Tuning a minibinder against a Metanogen output domain-containing protein

The target is a Metanogen output domain-containing protein from Eubacteriales, and the sequence used here may be a single domain of it. The binding site spans several strands and the helices and loops beside them, mixing hydrophobic side chains with charged ones.

Target sequence: MKEKNEMENFHAEWAACLLEGLENNCPAEIRQACLEKCACFHYRVNNMDCLLEKYVGDLVGFTDFLQREYGWIIQIDNNNKRIMVDENKDFCVCPITAATHGKVSTILCDCSAHYASKMFSRVLEKEVGAKVKRSFLRDGLSCIYEIVIE

The binder is an 88-residue minibinder that meets this site with its first and third helices.

Starting binder sequence: NSNITPEEFAEVAEFYLNVGAQNVEKLLALAEGATRERLEALREEVQRLQQALAEGTMPQDEMQRNLKVLIDDVFALMHQVDAELAAQ

A model of the two together, with the target as the first chain:
Amino acid sequence: MKEKNEMENFHAEWAACLLEGLENNCPAEIRQACLEKCACFHYRVNNMDCLLEKYVGDLVGFTDFLQREYGWIIQIDNNNKRIMVDENKDFCVCPITAATHGKVSTILCDCSAHYASKMFSRVLEKEVGAKVKRSFLRDGLSCIYEIVIE
Amino acid sequence: NSNITPEEFAEVAEFYLNVGAQNVEKLLALAEGATRERLEALREEVQRLQQALAEGTMPQDEMQRNLKVLIDDVFALMHQVDAELAAQ
Repeated sequence: MKEKNEMENFHAEWAACLLEGLENNCPAEIRQACLEKCACFHYRVNNMDCLLEKYVGDLVGFTDFLQREYGWIIQIDNNNKRIMVDENKDFCVCPITAATHGKVSTILCDCSAHYASKMFSRVLEKEVGAKVKRSFLRDGLSCIYEIVIE
Repeated sequence: NSNITPEEFAEVAEFYLNVGAQNVEKLLALAEGATRERLEALREEVQRLQQALAEGTMPQDEMQRNLKVLIDDVFALMHQVDAELAAQ
């Protein structure tokens, strides 16, 4: 039990060190490529293609589900050109943030944006981009993502 | 300590108000009785906050608090409407 918990904390702290290294030593393009790869891994491990199958082609149903089941705040642009998404939590839901007690580089949030990009790309049946937006409720607010639909 | 500009604040505030407006109208199409009356009051609150944002008459911290209350009320009424529909 003690060794299992110590190993879990070790892995999270190790990942936090790696993220700090990416932030400090790599150009933005390389950081994003690395974080996208991690997001693809996370997406695949969660079996998201299967879980999202019933929402393929049904953006409204998917966003309604996210709002009702997870409390997300979502706005779809009138012309379906942009989706604004707020996870609506007063804490970071990422396990690495929890295991490191918030001692992790904020570039970790870009991984969540890539994860969101993959989910919405699946539902919209085309590649869409995602990026982290700033939140005006800085203290205690969750991340807000912008999904760009061309 | 926030580095949010007035323009960035307005964009985020508008996002929450648009979500409020869209969900209130959707819920009004489904709601009856007291729940409908509460949704009508909430629609008026959305309009009041939209006007205050456009005119710049409300301090940011007050707008932020009002927006949080608005969103919490929208989710509470969403769940209330869901419960009422499930009982039919």

All structures and effects on binding described here are computed, not measured. Each step makes one or more substitutions in the parent sequence, meaning the best design so far, and the variant takes its place only if it is predicted to do better.

1. Q64->G removes a side chain in the binder's third helix that rests against target F136 and L137. The binder bearing it is predicted to perform like the parent sequence, which stays in place. Glycine makes no lasting contact with the target, so the glutamine's packing probably contributes little in this design.

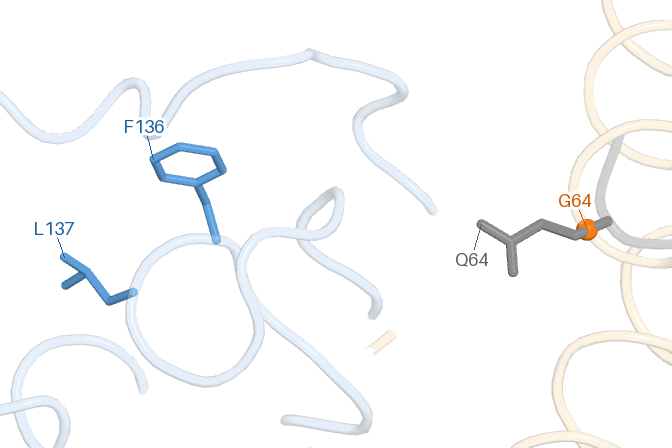
Binder substitution Q64->G beside target F136 and L137, with the old side chain in gray, the new residue in orange and target residues in blue. In every panel, a dashed line is a polar contact in that particular model; only those that persist from model to model count as bonds in the text.

2. V19->L/K68->R changes both contact helices. Binder V19, in the first, lies against target I73 and Q75, while K68, in the third, has no steady partner. The pair is predicted to favor complex formation and enters the parent sequence. L19 contacts target I73 and I74, and R68 forms a salt bridge with target D139, despite sitting near the positive R138. Elsewhere, binder D72 pairs with target R138, Y16 hydrogen-bonds to target S135, and I71 reaches target L137. The added charge pairing may explain the gain, but neither substitution is tested alone here.

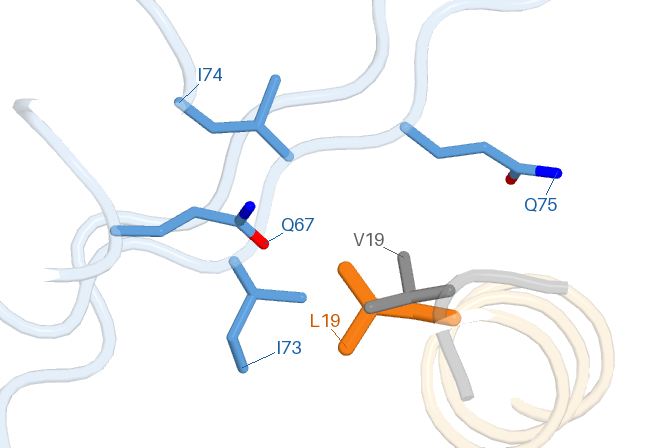
Binder substitution V19->L with target Q67, I73, I74 and Q75.

3. Y16->R replaces a first-helix tyrosine that nestles against target I73, D86, F136 and L137 and hydrogen-bonds to D86 and S135. With this substitution, predicted affinity drops sharply, and the parent sequence is kept. The variant has no reliably modelled position on the target. Arginine by itself apparently cannot support the arrangement that the aromatic ring held together.

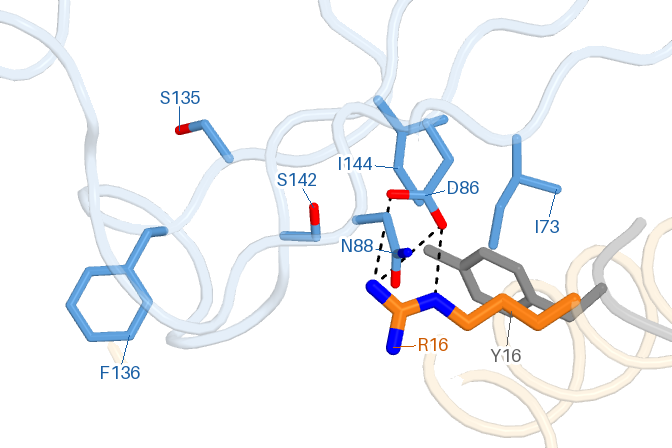
Binder substitution Y16->R among target I73, D86, S135 and F136.

4. F75->Y adds a hydroxyl to a third-helix ring that sits against target Q67, G71 and I73. The binder with this substitution is predicted to fall far short of the parent sequence and is set aside. No dependable complex emerges. One possibility is that the ring fits too closely against the target to accommodate a polar group at its tip.

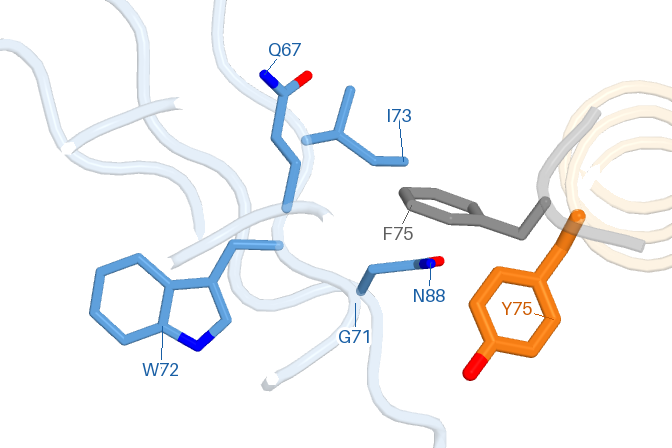
Binder substitution F75->Y near target Q67, G71, W72 and I73.

5. E8->I puts a branched hydrophobic side chain in place of a first-helix glutamate that only grazes target R134. Judged against the parent sequence, the variant's computed hold is far looser, so E8 stays. The binder's placement becomes uncertain, and so faint a contact does not explain so large a loss. Longer-range attraction between the glutamate and the target's positive residues may play a part.

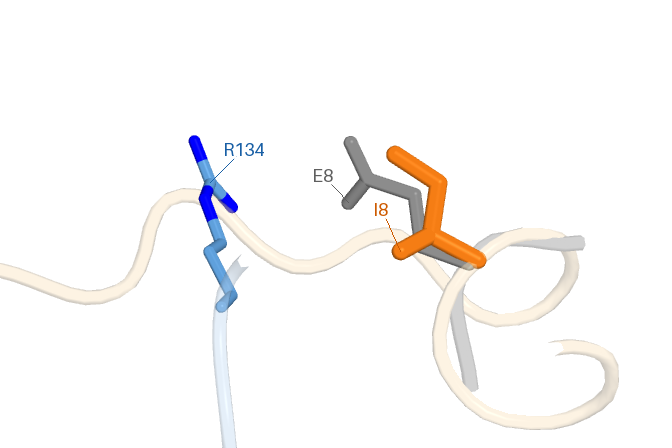
Binder substitution E8->I, overlaid on the parent's pose beside target R134.

6. Y16->R/F75->Y combines the substitutions of steps 3 and 4, altering the binder's tyrosine beside target D86 and F136 and its phenylalanine beside target Q67 and G71. In the prediction, this mutant looks like a long step backward, and it is dropped. It again lacks a trustworthy pose, with no sign that either change compensates for the other.

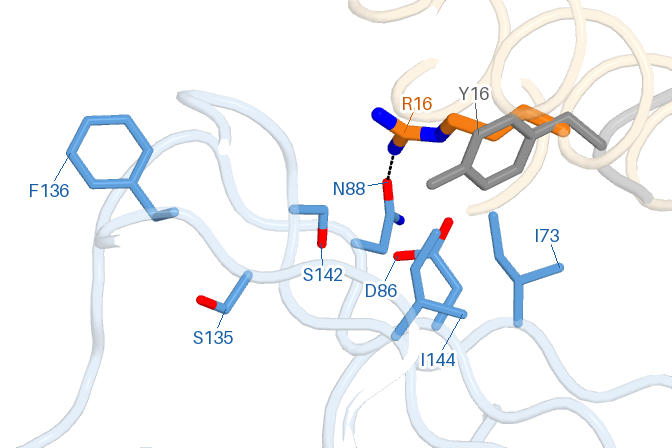
The Y16->R substitution of this binder, with target I73, D86, N88 and F136.

7. F9->L/V12->K alters two first-helix residues that both lean on target F136, with V12 also touching target I144. The binder bearing them is predicted to do much worse than the parent sequence and is not kept. Its binding geometry is unresolved. Placing a charged lysine against hydrophobic surface is a plausible cause, though the loss of the aromatic ring could also contribute.

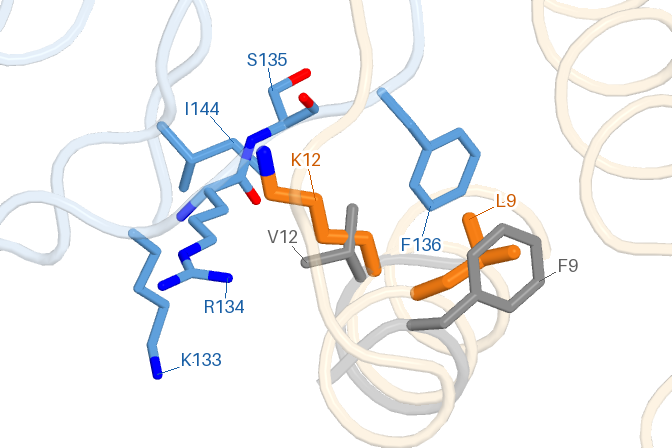
Binder substitutions F9->L/V12->K, overlaid on the parent's pose near target R134, F136 and I144.

8. Y16->R/I71->W pairs the arginine with a larger side chain on the third helix. In the parent, binder Y16 and I71 both touch target I73 and L137, and Y16 also engages target D86, S135 and F136. The combination is predicted to strongly favor complex formation and becomes the parent sequence. R16 makes a salt bridge with target D86 and a hydrogen bond to S142, and both new side chains lie against target I73. The whole binder shifts: its I4 and F9 settle on target L141, F9 leaves target F136, E8 rests on target R134, and E11 gives up its salt bridges to target R82 and K133. Since Y16->R alone fares poorly, the tryptophan makes the difference for it, perhaps by supporting a pose in which arginine's polar groups find partners. Whether I71->W would help alone is untested.

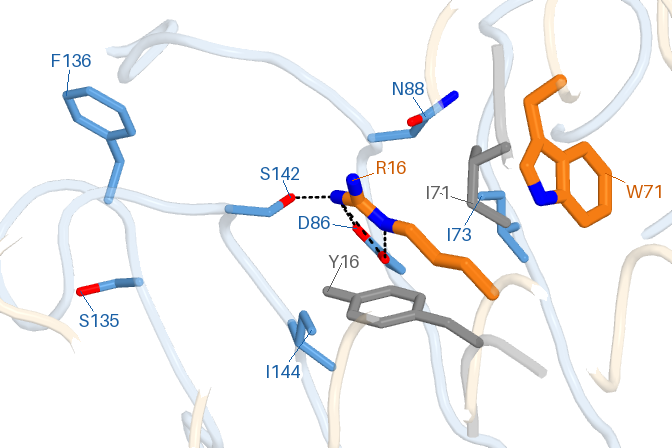
Binder substitutions Y16->R/I71->W with target I73, D86, F136 and S142.

9. E8->N/E11->M neutralizes two first-helix glutamates that now both form salt bridges with target R134. With these substitutions, affinity is expected to decrease steeply, and both glutamates are retained. No convincing bound structure is found. The likely reason is that R134 loses its negative partners, although the cost cannot be divided between the two positions.

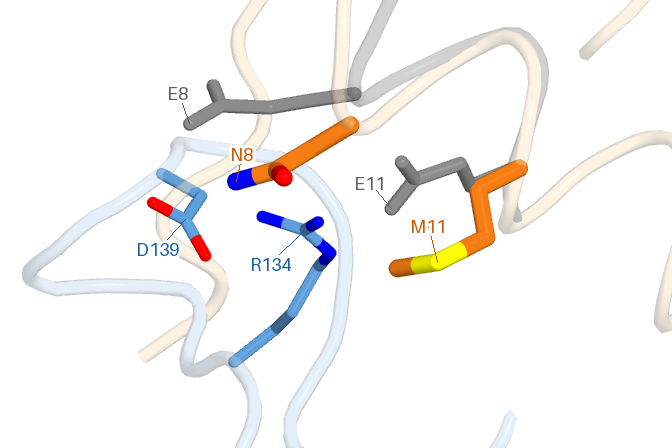
Binder substitutions E8->N/E11->M, overlaid on the parent's pose near target R134 and D139.

10. S2->N changes a residue in the binder's opening loop that hydrogen-bonds to the backbone of target D139. The binder with asparagine roughly matches the parent sequence in predicted binding, so serine stays. N2 rests against D139 without that hydrogen bond, and binder E8 gains a salt bridge to target R138. This looks like an even trade at the edge of the interface.

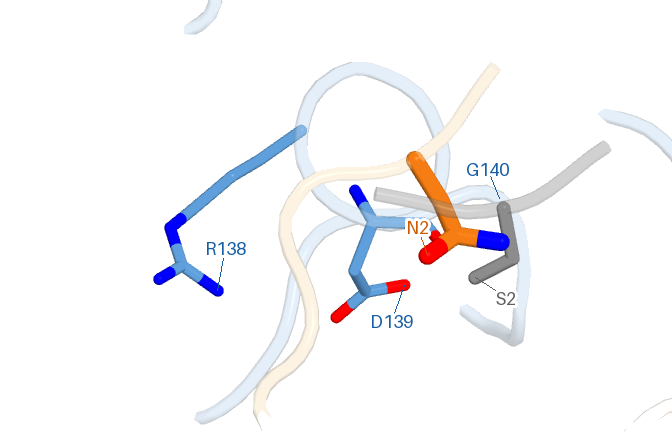
Binder substitution S2->N beside target R138, D139 and G140.

11. L19->V restores the starting residue where the binder's leucine now touches target I73 and Q75. Compared with the parent sequence, the variant's modelled hold is firmer, and the valine is carried forward. It touches the same target residues, while binder I4 gains contact with target R134 and E11 loses its salt bridge there. These contacts offer no clear explanation, though the smaller side chain may suit the shifted pose. Of the pair from step 2, only K68->R remains.

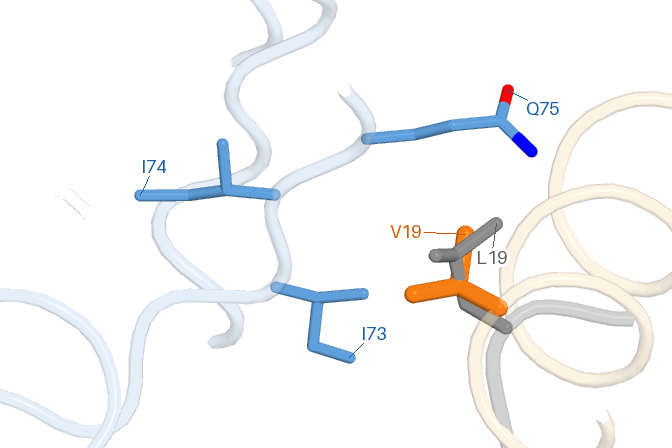
Binder substitution L19->V against target I73, I74 and Q75.

12. N23->V/F75->A replaces a first-helix asparagine that just brushes target Q67, along with the ring that covers target Q67 and G71. As modelled, this mutant looks like a step backward and is left behind. V23 remains marginal, and A75 makes no steady contact. Binder M78 picks up target Q67, but F15 loses its packing with target D86, as does H79 with target R68. The missing ring is the likelier cause, though the pairing leaves that unproven.

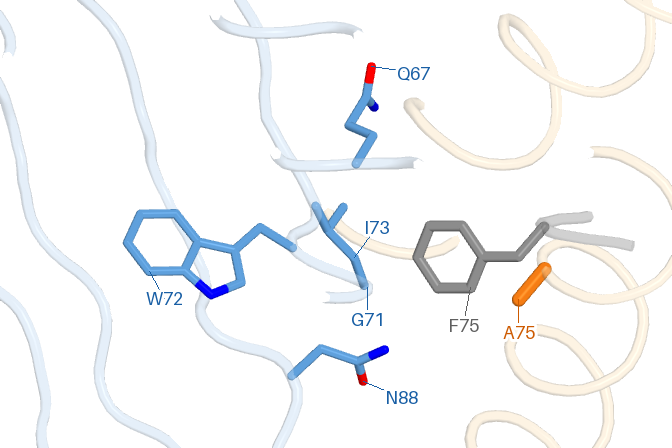
Binder substitution F75->A with target Q67, G71, W72 and I73.

13. F9->L/R16->K keeps the hydrophobic character of one position and the charge of the other. Binder F9 lies on target L141, and R16 engages target I73, D86 and S142. The binder bearing both substitutions is predicted to underperform the parent sequence by a wide margin and is discarded. L9 still touches L141 and K16 still pairs with D86, but lysine misses I73 and S142, and binder V12 and Q64 come away from L141. Arginine's broad, hydrogen-bonding head may provide more than charge, although F9->L could share the blame.

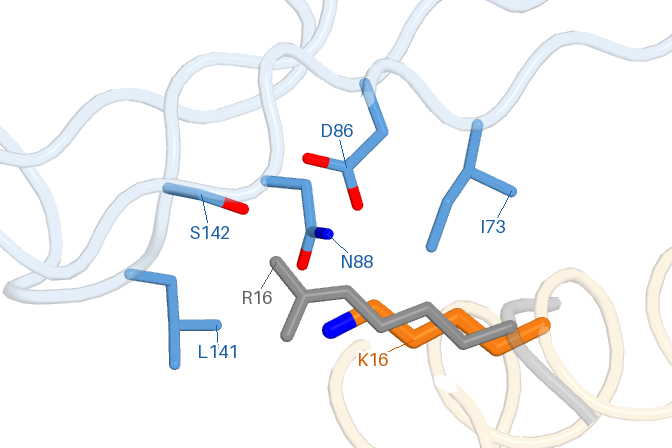
Binder substitution R16->K among target I73, D86, L141 and S142.

14. R16->L swaps the same arginine, with its links to target I73, D86 and S142, for a purely hydrophobic side chain. The substitution is predicted to strongly disfavor complex formation, so R16 stays. Leucine contacts target I73 and F136, and the binder moves, taking its I4, F9 and V12 off target L141. New contacts from binder E11, N23 and F75 to target K133, Q67 and I73, respectively, do not make up the loss. Arginine's polar bonds appear to anchor the pose adopted in step 8.

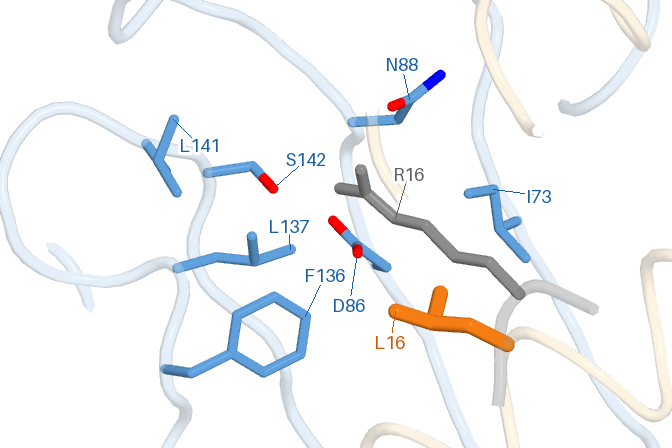
Binder substitution R16->L with target I73, D86, F136, L141 and S142.

15. F75->L/D82->E changes two third-helix residues: the ring against target Q67 and G71, and an aspartate that both lies against target R68 and forms a salt bridge with it. With this pair, predicted affinity decreases, and the parent sequence stands. L75 reaches only G71, while E82 keeps the salt bridge without the close packing. Binder E11 and K26 gain salt bridges to target R134 and D64, but I4 loses touch with R134. A looser fit at either substituted position may outweigh the added charge pairs.

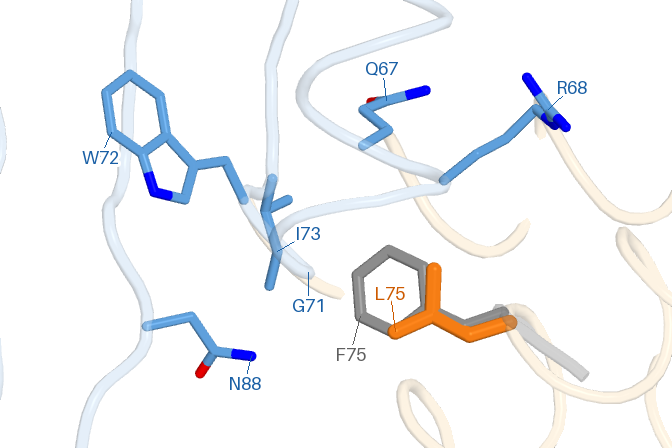
Binder substitution F75->L near target Q67, R68 and G71.

16. V12->T introduces a hydroxyl, with little change in shape, where the binder's valine touches target L141 and I144. The binder with threonine is expected to match the parent sequence, which is therefore kept. T12 holds on to L141 but not I144, and binder E11 gains a salt bridge with target K133. The position seems to tolerate modest polarity in a side chain of similar size.

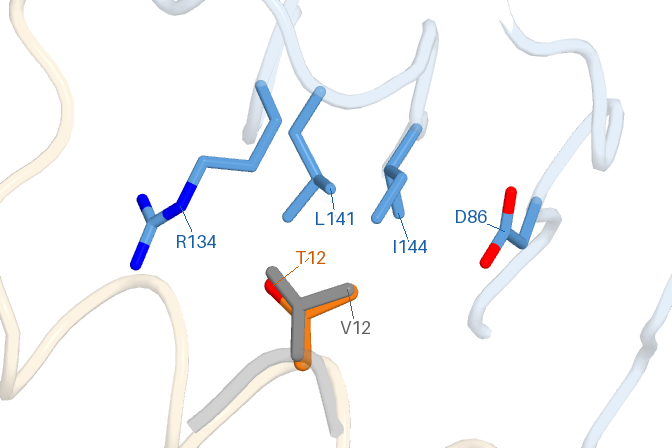
Binder substitution V12->T with target D86, R134, L141 and I144.

The best design overall is the one from step 11. It differs from the start by Y16->R/K68->R/I71->W, is predicted to bind far better, and has a confidently modelled interface.

Final binder sequence: NSNITPEEFAEVAEFRLNVGAQNVEKLLALAEGATRERLEALREEVQRLQQALAEGTMPQDEMQRNLRVLWDDVFALMHQVDAELAAQ

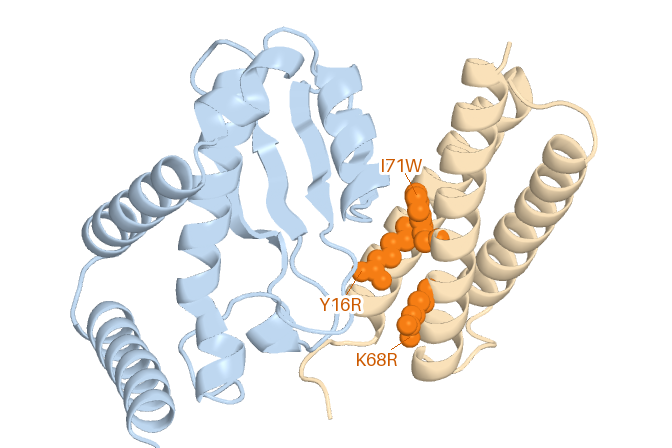
The whole final complex, with the target in pale blue, the binder in pale orange and the side chains that differ from the start as orange spheres.

The predictions favor a binder that surrounds target I73, here with F15, R16, V19 and W71. The strongest lesson is to use arginine at binder position 16 together with tryptophan at 71, a setting in which arginine reaches target D86 and S142 and valine does better than leucine at 19. Hydrophobic side chains at binder positions 4, 9 and 12 cover target L141, with threonine tolerated at 12, and phenylalanine at 75 covers target Q67 and G71. Complementary charges surround this core: binder E8 pairs with target R134, binder R68 with target D90, and binder D82 with target R68.

The predictions argue against R16 without W71, leucine at 16, isoleucine at 8 and tyrosine at 75. Lysine at 12 or 16, leucine at 9, smaller residues at 75 and neutralizing both 8 and 11 also look unfavorable, though that evidence comes from paired substitutions. Above all, the predicted value of a side chain depends on its neighbors, so binder positions 16 and 71 are best designed together.